An arginine stands out on the surface of this target, a WYL domain-containing protein from Brevibacillus. It sits on a strand, at the end of a short run crowded with positive charge and just before a histidine. The binder facing it is an antibody Fv, made of a VH and a VL chain.

Target sequence: MQRDLQRFFVRNQLVEIIYMDQNGQISKRMIRLLAITGDTVKAYCFTRKAKRHFVIDRILAAVPATQDQSSAAM

Starting design: VH: EVKLVESGGGLVQPGGSLKLSCAASGITLSKYFMSWVRQTPEKRLEWVAYIGLSGSDKYYPDTVKGRFTISRDNAKNSLYLQMSSLRSEDTAMYYCARIDPEGPSDSGSDVWGAGTTVTVSS VL: DIQMTQSPSSLSASLGGKVTITCKASQDVGNNLAWYQHKPGKGPRLLIQYVSDLAPDIPSRFTGSGSGRDYSFSISNLEPEDIAIYYCLQDDDLFTFGGGTQLEIK

The predicted pose of the binder on its target:
């Protein structure tokens, strides 16, 4: 997971994640990675329209976003 | 029954040192970023330290950077604030807080202690 | 650093009334804006997150709104238990609280 997130970050790729919050709720999030620190990533979450920390161990899946979303990051 | 209990506050002279402790029960601290926040006599809230899950990532505002050190002992389920070179402006009620690791505004309730008083006076 | 200017510093209002508190950020903080209540002898309590989202178990008479740099918080149907200090918090870049608002009930 962390290796994939580092790759997405270096390439400025938008990322779609499956995330489990501290209450066990699972959600799909579109994010733009801003920083990767030891245990977490700081990212802009398009669902919340806010910067958030995501705990890396709670990221269940991460894939690059679709082409339309990737071009919007430019 | 989640509870955070601060201790180690007291009266100290300028230039002195104190170590604050925070003991947790009903919560596993190793799962969370932890913070120290203080309330001044003027009733201002100020963030003073923030620590990551493993204890390697530590963050401070410029007002305390170089003087305060946050640390954690996950085996003892405890958080610490080592304060040195204390000044009169450090006089405050100090709170230990579990702020949601996704940010203090994210998806859950914060957990805060009742605080411990630090008074820096000559 | 992001500055948060909170107004007013104190309020006095009647039971059953409505009050509004504002915070202005020195830069756009988006939805990284929360509201806290603080009573003597207790730690702060989260009321609202993401500008307008009620925290768990918070009654709907607490409301929040705003965007960009300008945010508002209101309490309607004031109760005696609402006597407290209220703070906004930005967490877009580190953490900054507003200066606080003391609410009194006449």
């Amino acid at each position: 997971m962390q290796r994939d997130l580092q790759r997405f970050f270096v390439r400025n790729q938008l990322v779609e994640i499956i995330y489990m919050d501290q209450n066990g709720q699972i959600s799909k999030r579109m994010i733009r990675l801003l920083a990767i620190t030891g245990d977490t990533v700081k990212a802009y979450c398009f669902t919340r329209k806010a910067k958030r920390h995501f705990v890396i161990d709670r990221i269940l899946a991460a894939v690059p976003a679709t082409q339309d979303q990737s071009s919007a990051a430019m | 029954e989640v509870k955070l209990v601060e201790s180690g506050g007291g009266l100290v002279q300028p230039g002195g040192s104190l170590k604050l402790s925070c003991a947790a029960s009903g919560i596993t601290l190793s799962k969370y970023f932890m913070s120290w926040v203080r309330q001044t006599p003027e009733k201002r809230l100020e963030w003073v330290a923030y620590i990551g899950l493993s204890g390697s990532d530590k963050y401070y505002p410029d007002t305390v950077k170089g003087r305060f050190t946050i640390s954690r002992d996950n085996a003892k389920n405890s958080l610490y604030l080592q304060m040195s070179s204390l000044r009169s402006e450090d006089t405050a009620m100090y709170y230990c807080a579990r702020i949601d690791p996704e940010g203090p505004s994210d998806s859950g309730s914060d957990v805060w202690g009742a605080g411990t008083t630090v008074t820096v006076s000559s | 650093d992001i500055q948060m200017t909170q107004s007013p510093s104190s309020l006095s209002a009647s039971l059953g009334g409505k009050v509004t508190i504002t915070c202005k950020a020195s830069q756009d903080v988006g939805n990284n804006l929360a509201w806290y209540q603080h009573k003597p002898g207790k730690g702060p309590r989260l009321l609202i997150q993401y500008v307008s989202d009620l925290a768990p178990d918070i009654p709907s008479r607490f409301t929040g709104s705003g965007s960009g740099r300008d945010y508002s918080f209101s309490i309607s149907n004031l109760e005696p238990e609402d006597i407290a200090i209220y703070y906004c918090l930005q967490d877009d870049d580190l953490f900054t609280f507003g200066g606080g608002t003391q609410l009194e009930i006449k």

Residues are numbered sequentially along each chain, not by an antibody scheme, and the binder's carry a VH or VL label. That arginine is the target's R52. At the start, VL lies along the basic stretch from R48 to R52, while VH reaches toward Q22, D39, T40 and H53.

Nothing here is measured: the structures are modelled, and every effect on binding is a computed judgment of the modelled interface. Each round edits the baseline, the best design so far.

## Round 1: VL 31 and VL 50

The edits are N to S at position 31 and Y to W at position 50, both in VL. The variant is predicted to bind far worse, so the baseline stays.

VL N31 hydrogen-bonds to the backbone of the target's R48 and rests against K49. VL Y50 lies against R48, A50 and R52 and hydrogen-bonds to R52. Serine has less reach, and tryptophan is bulkier and lacks the hydroxyl. Either could be responsible, and the variant has no reliable placement on the target to inspect.

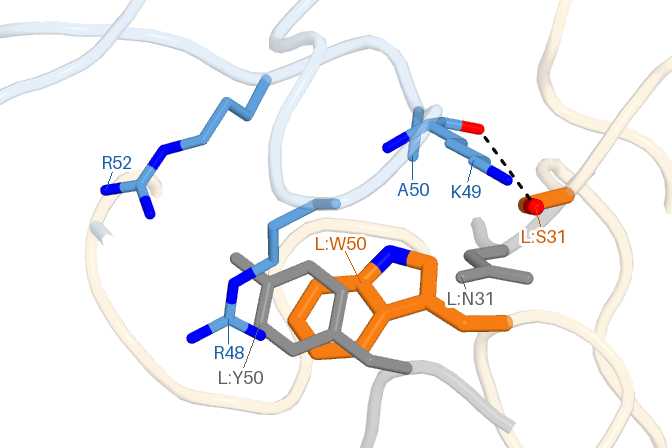
VL N31S and Y50W near the target's R48, K49, A50 and R52, with old side chains gray, new ones orange and target residues blue. These views use one predicted model apiece and draw its polar contacts as dashes; the text counts only contacts that most of the models share.

## Round 2: VH 107 and VL 32

S to N at position 107 of VH comes with N to S at position 32 of VL. Together they are predicted to destabilize the complex severely, and neither is kept.

VH S107 has a hydrogen bond involving backbone with the target's N23. VL N32 sits against A50 and K51 and bonds to the K51 backbone. The variant's position is too uncertain to show what becomes of these contacts, and this round cannot separate the two edits.

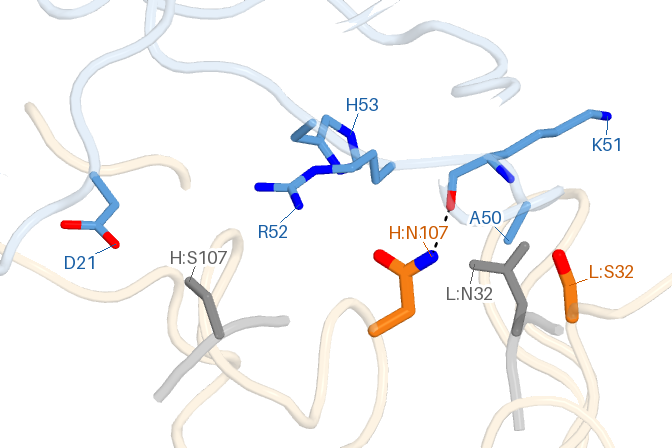
VH S107N and VL N32S, with the target's D21, A50, K51, R52 and H53.

## Round 3: VL 31 and VL 53

VL takes N to D at position 31 and D to Y at position 53. Predicted binding is much worse, and the baseline is unchanged.

Aspartate cannot donate a hydrogen bond to the target's R48 backbone as VL N31 can, and tyrosine cannot replace the salt bridge between VL D53 and R48. Both losses are plausible, but with no dependable model of the bound variant they remain inferences.

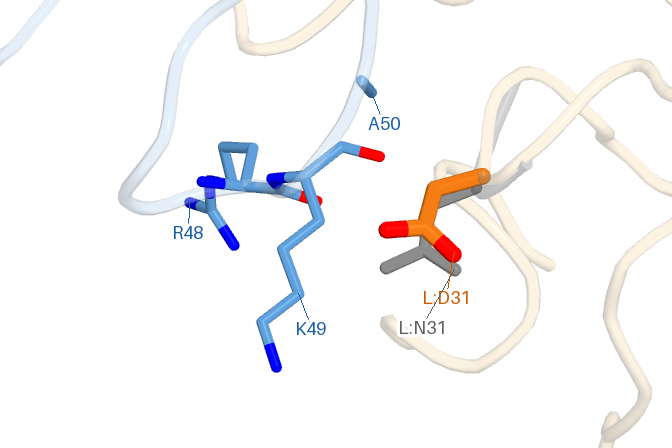
VL N31D, laid onto the earlier design's pose, beside the target's R48, K49 and A50.

## Round 4: VH 57

The edit is D to R at position 57 of VH. It is predicted to bind far worse and is dropped.

VH D57 sits close to the target's D39, a like charge, so reversing it looks attractive on paper. Yet the variant finds no convincing way to dock. Perhaps this spot suits a short side chain, though the starting contacts do not explain the result.

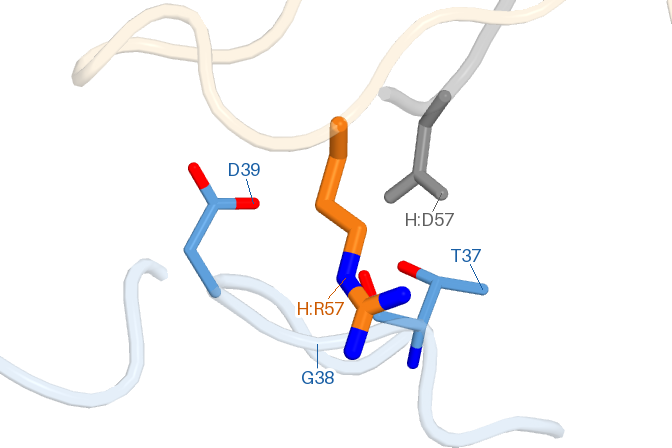
VH D57R near the target's T37, G38 and D39.

## Round 5: VL 92

D to M at position 92 of VL is predicted to destabilize the complex greatly. The baseline holds.

VL D92 lies against the target's K51 and forms a salt bridge with it. Methionine could touch the lysine's carbon chain but cannot pair with its charge. That may contribute, although the variant's placement is too doubtful to confirm it.

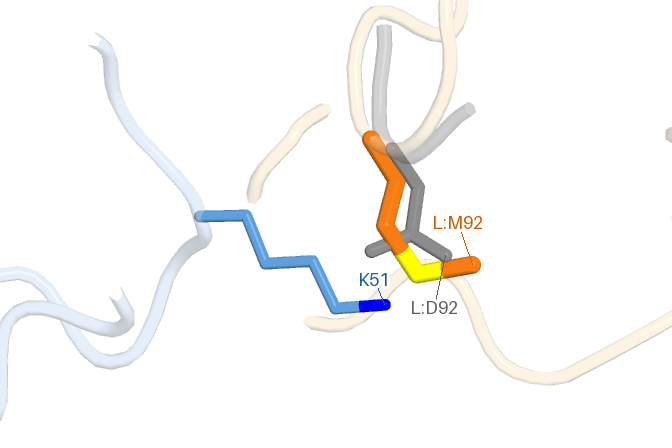
VL D92M, laid onto the earlier design's pose, beside the target's K51.

## Round 6: VL 92

Next comes D to E at position 92 of VL. This too is predicted to bind far worse and is set aside.

Glutamate keeps the charge that pairs with the target's K51 and adds just one carbon, yet no trustworthy complex emerges. Charge alone is evidently not enough here, and aspartate's shorter reach may matter as well.

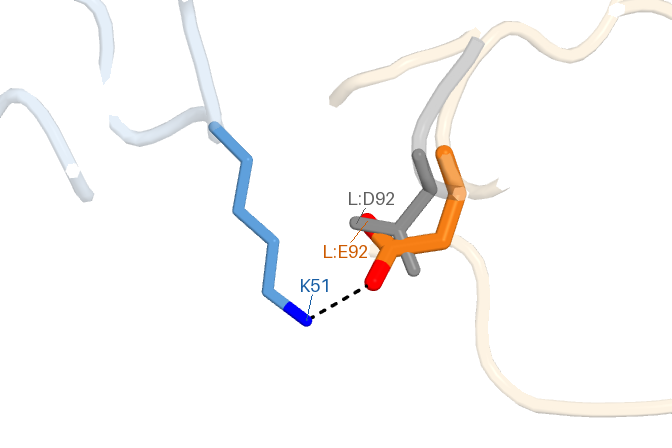
VL D92E beside the target's K51.

## Round 7: VH 101

The edit is P to L at position 101 of VH, in CDR-H3. The variant is predicted to bind far better and becomes the baseline.

VH P101 only grazes the target's H53, whereas VH L101 makes a backbone-to-backbone hydrogen bond with it. Proline has no amide hydrogen and restricts the chain's shape, so replacing it probably lets the loop pair with the target's strand. Other contacts appear too: VH D100 forms a salt bridge with R52, VH E102 gains a hydrogen bond involving backbone with R52, and VH Y59 bonds to T37.

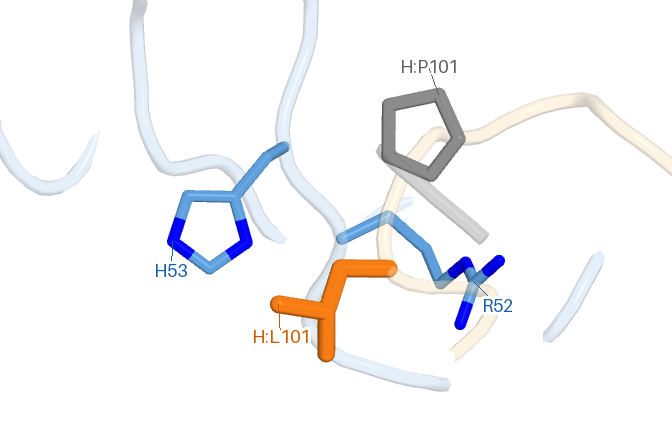
VH P101L, with the old binder laid onto the new pose, near the target's R52 and H53.

## Round 8: VH 56

S to K at position 56 of VH leaves predicted binding about the same, and the edit is not carried forward.

Neither side chain holds a lasting contact with the target, so the added positive charge finds no partner despite the nearby D39. VH Y50 now leans on the target's H53 and VH D57 bonds to T40, without a clear net benefit.

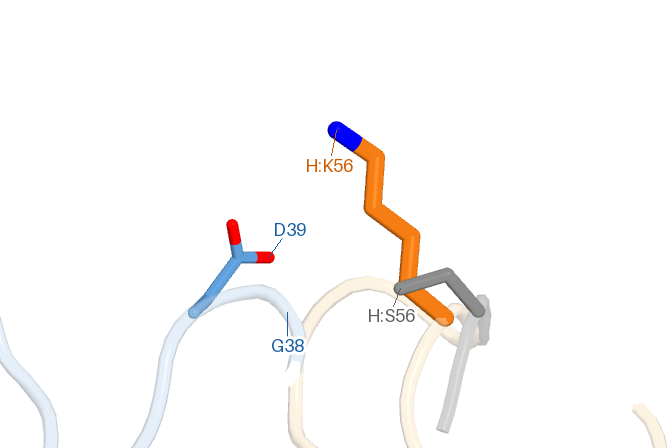
VH S56K near the target's G38 and D39.

## Round 9: VH 100 and VL 32

This round pairs D to S at position 100 of VH with N to G at position 32 of VL. The complex is predicted to be strongly destabilized, so both are discarded.

Serine cannot keep the salt bridge from VH D100 to the target's R52, and glycine has no side chain to meet A50 and K51. The variant cannot be placed with confidence, and the cost of each edit is unknown.

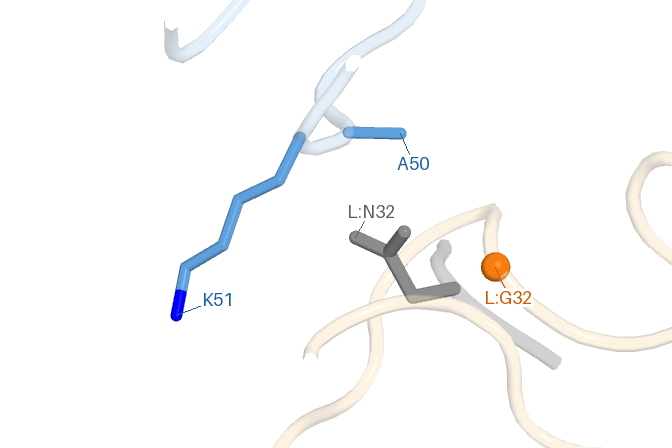
VL N32G near the target's A50 and K51.

## Round 10: VH 105 and VL 92

S to V at position 105 of VH joins D to E at position 92 of VL. The pair is predicted to bind worse, and the baseline stays.

VH S105 brushes the target's R52, while valine brushes D21, Q22 and R48. VL E92 keeps what aspartate has: contact and a salt bridge with K51, and a hydrogen bond involving backbone with K42. These contacts do not explain the decline. Round 6 casts suspicion on glutamate, but on a different baseline.

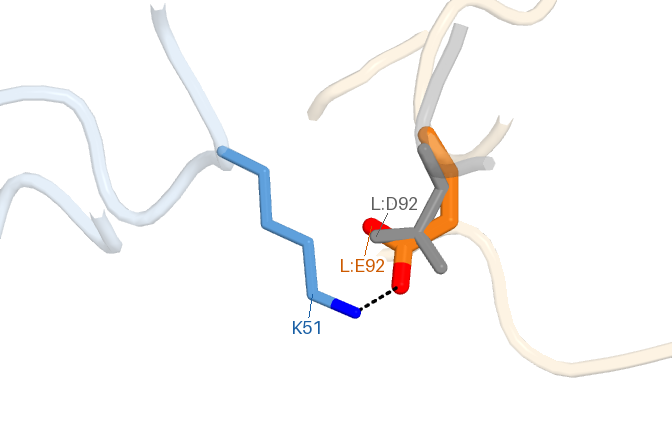
VL D92E next to the target's K51.

## Round 11: VH 52 and VH 53

VH takes G to S at position 52 and L to P at position 53, in CDR-H2. They are predicted to stabilize the complex, and both enter the baseline.

VH G52 has no consistent target contact, but serine hydrogen-bonds to the target's D39. Proline rests against V55, as leucine does, and may stiffen the loop. VH S56 also bonds to D39, and the contacts of VH Y50 with H53 and VH D57 with T40 appear, as in round 8. Hydroxyls suit a carboxylate, which may explain the gain, but neither edit is tested alone.

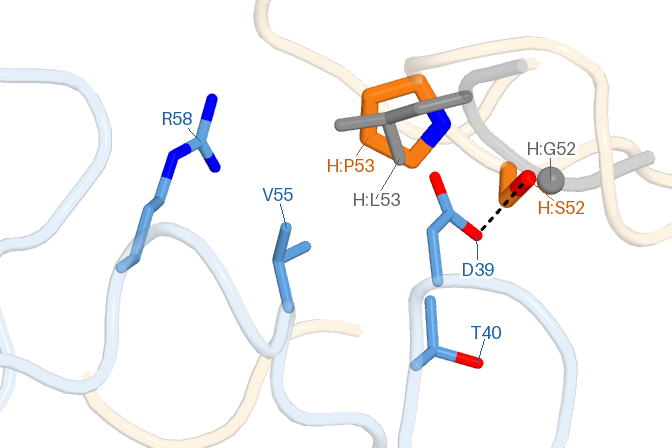
VH G52S and L53P, with the target's D39, T40, V55 and R58.

## Round 12: VL 32

N to S at position 32 of VL, now alone, makes little difference to predicted binding. The baseline keeps asparagine.

Serine loses the hydrogen bond to the target's K51 backbone and only skims A50 and K51. VL N31 gains a backbone-to-backbone bond with K49, which may compensate. Because the baseline has changed, this does not settle which edit hurts in round 2.

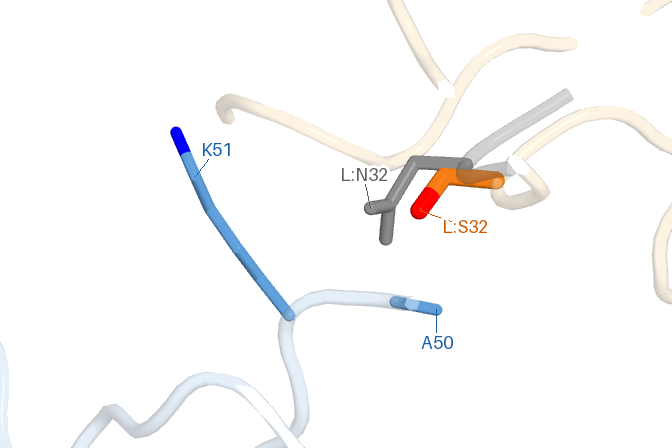
VL N32S beside the target's A50 and K51.

## Round 13: VH 101

L to P at position 101 of VH restores the starting residue. It is predicted to bind far worse, so leucine stays.

The backbone bond to the target's H53 disappears, and proline makes no stable contact. VH D100 loses its backbone-mediated bond with R52, VH E102 its bond to Q22 and VH Y59 its contact with H53, though VH E102 now touches R52. This mirrors round 7 and supports the idea that proline disrupts the loop's pairing.

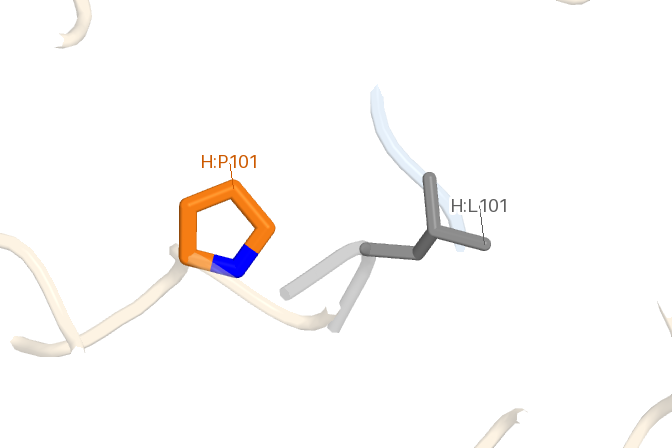
VH L101P, with the old binder laid onto the new pose and no target residue close enough to draw.

## Round 14: VH 57

The edit D to Y at position 57 of VH is predicted to destabilize the complex and is not kept.

In this baseline, VH D57 hydrogen-bonds to the target's T37 and T40 and to the backbone of G38 and D39. Tyrosine retains only the packing against T37, while VH Y50 and Y59 lose hold of H53. A compact hydrogen-bond acceptor seems worth the nearby like charge, which also fits the result with arginine.

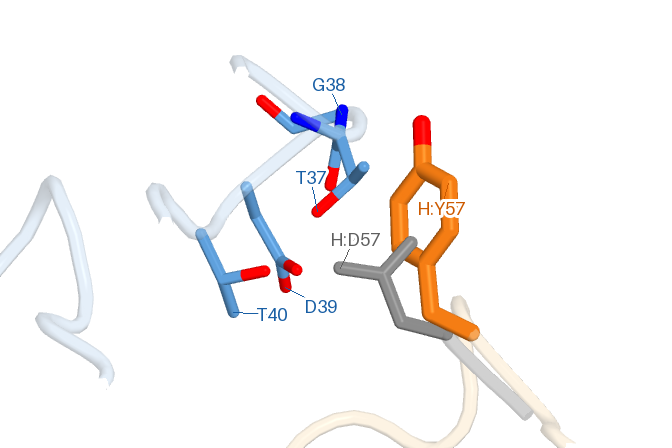
VH D57Y, with the target's T37, G38, D39 and T40.

## Round 15: VL 32

With N to F at position 32 of VL, predicted binding is far worse. The baseline stands.

Phenylalanine cannot bond to the target's K51 backbone, and the variant has no credible docked position. Since serine gives up that bond at little cost, the ring's bulk against A50 and K51 is the likelier problem.

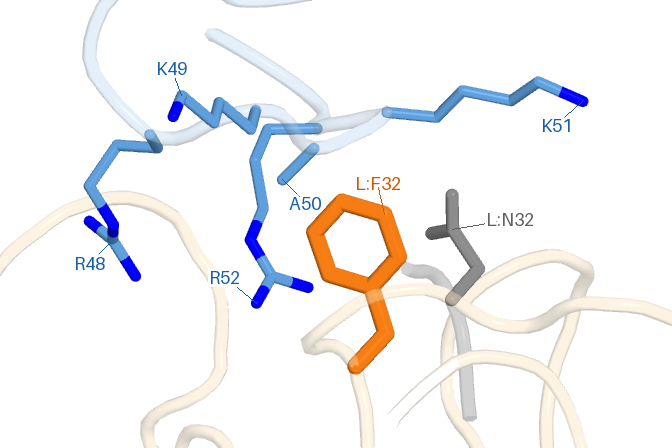
VL N32F beside the target's stretch from R48 to R52.

## Round 16: VH 101

L to F at position 101 of VH is predicted to bind worse, and leucine remains.

Phenylalanine keeps the backbone bond to the target's H53 and adds packing against it. However, VH Y59 loses contact with H53, and VH E102 with Y19 and R58. The larger ring appears to gain its contact by displacing others.

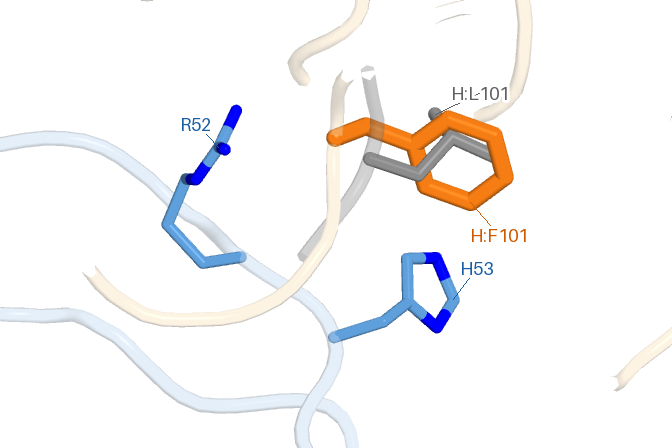
VH L101F near the target's R52 and H53.

## The final design

The best design comes from round 11 and is predicted to bind far better than the start, with a confidently modelled interface. It carries three edits, all in VH: G to S at position 52, L to P at position 53 and P to L at position 101.

Final design: VH: EVKLVESGGGLVQPGGSLKLSCAASGITLSKYFMSWVRQTPEKRLEWVAYISPSGSDKYYPDTVKGRFTISRDNAKNSLYLQMSSLRSEDTAMYYCARIDLEGPSDSGSDVWGAGTTVTVSS VL: DIQMTQSPSSLSASLGGKVTITCKASQDVGNNLAWYQHKPGKGPRLLIQYVSDLAPDIPSRFTGSGSGRDYSFSISNLEPEDIAIYYCLQDDDLFTFGGGTQLEIK

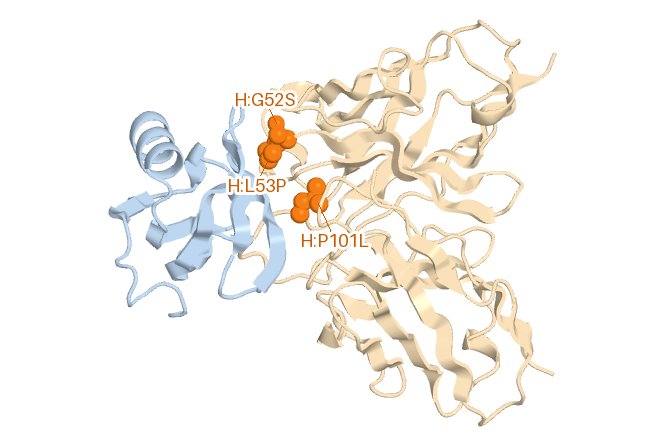
The whole final complex, with the target pale blue, the binder pale orange and side chains that differ from the start as orange spheres.

## What this target wants

The predictions favor a CDR-H3 that pairs backbone to backbone with the target's H53, through VH L101 and G103. Leucine does best of the residues tried at VH 101, with phenylalanine behind it and proline far behind. On either side, acids meet the target's arginines: VH D100 pairs with R52, and VH E102 with R58.

Around the target's T37 to T40, the models favor small polar side chains. VH S52, S54 and S56 bond to D39, and VH D57 is preferred over arginine or tyrosine despite its charge. Nearby, VH P53 covers V55, and VH F33, Y50 and Y59 gather around H53.

Along the basic stretch, the predictions favor keeping aspartate at VL 92 for K51 and a small polar residue, asparagine or serine, at VL 32. VL N31, Y50 and D53 are changed only in pairs, but those pairs fare badly, so leaving them is the cautious choice. The clearest things to avoid are proline at VH 101, a bulky ring at VL 32, and longer side chains in place of the aspartates at VH 57 and VL 92.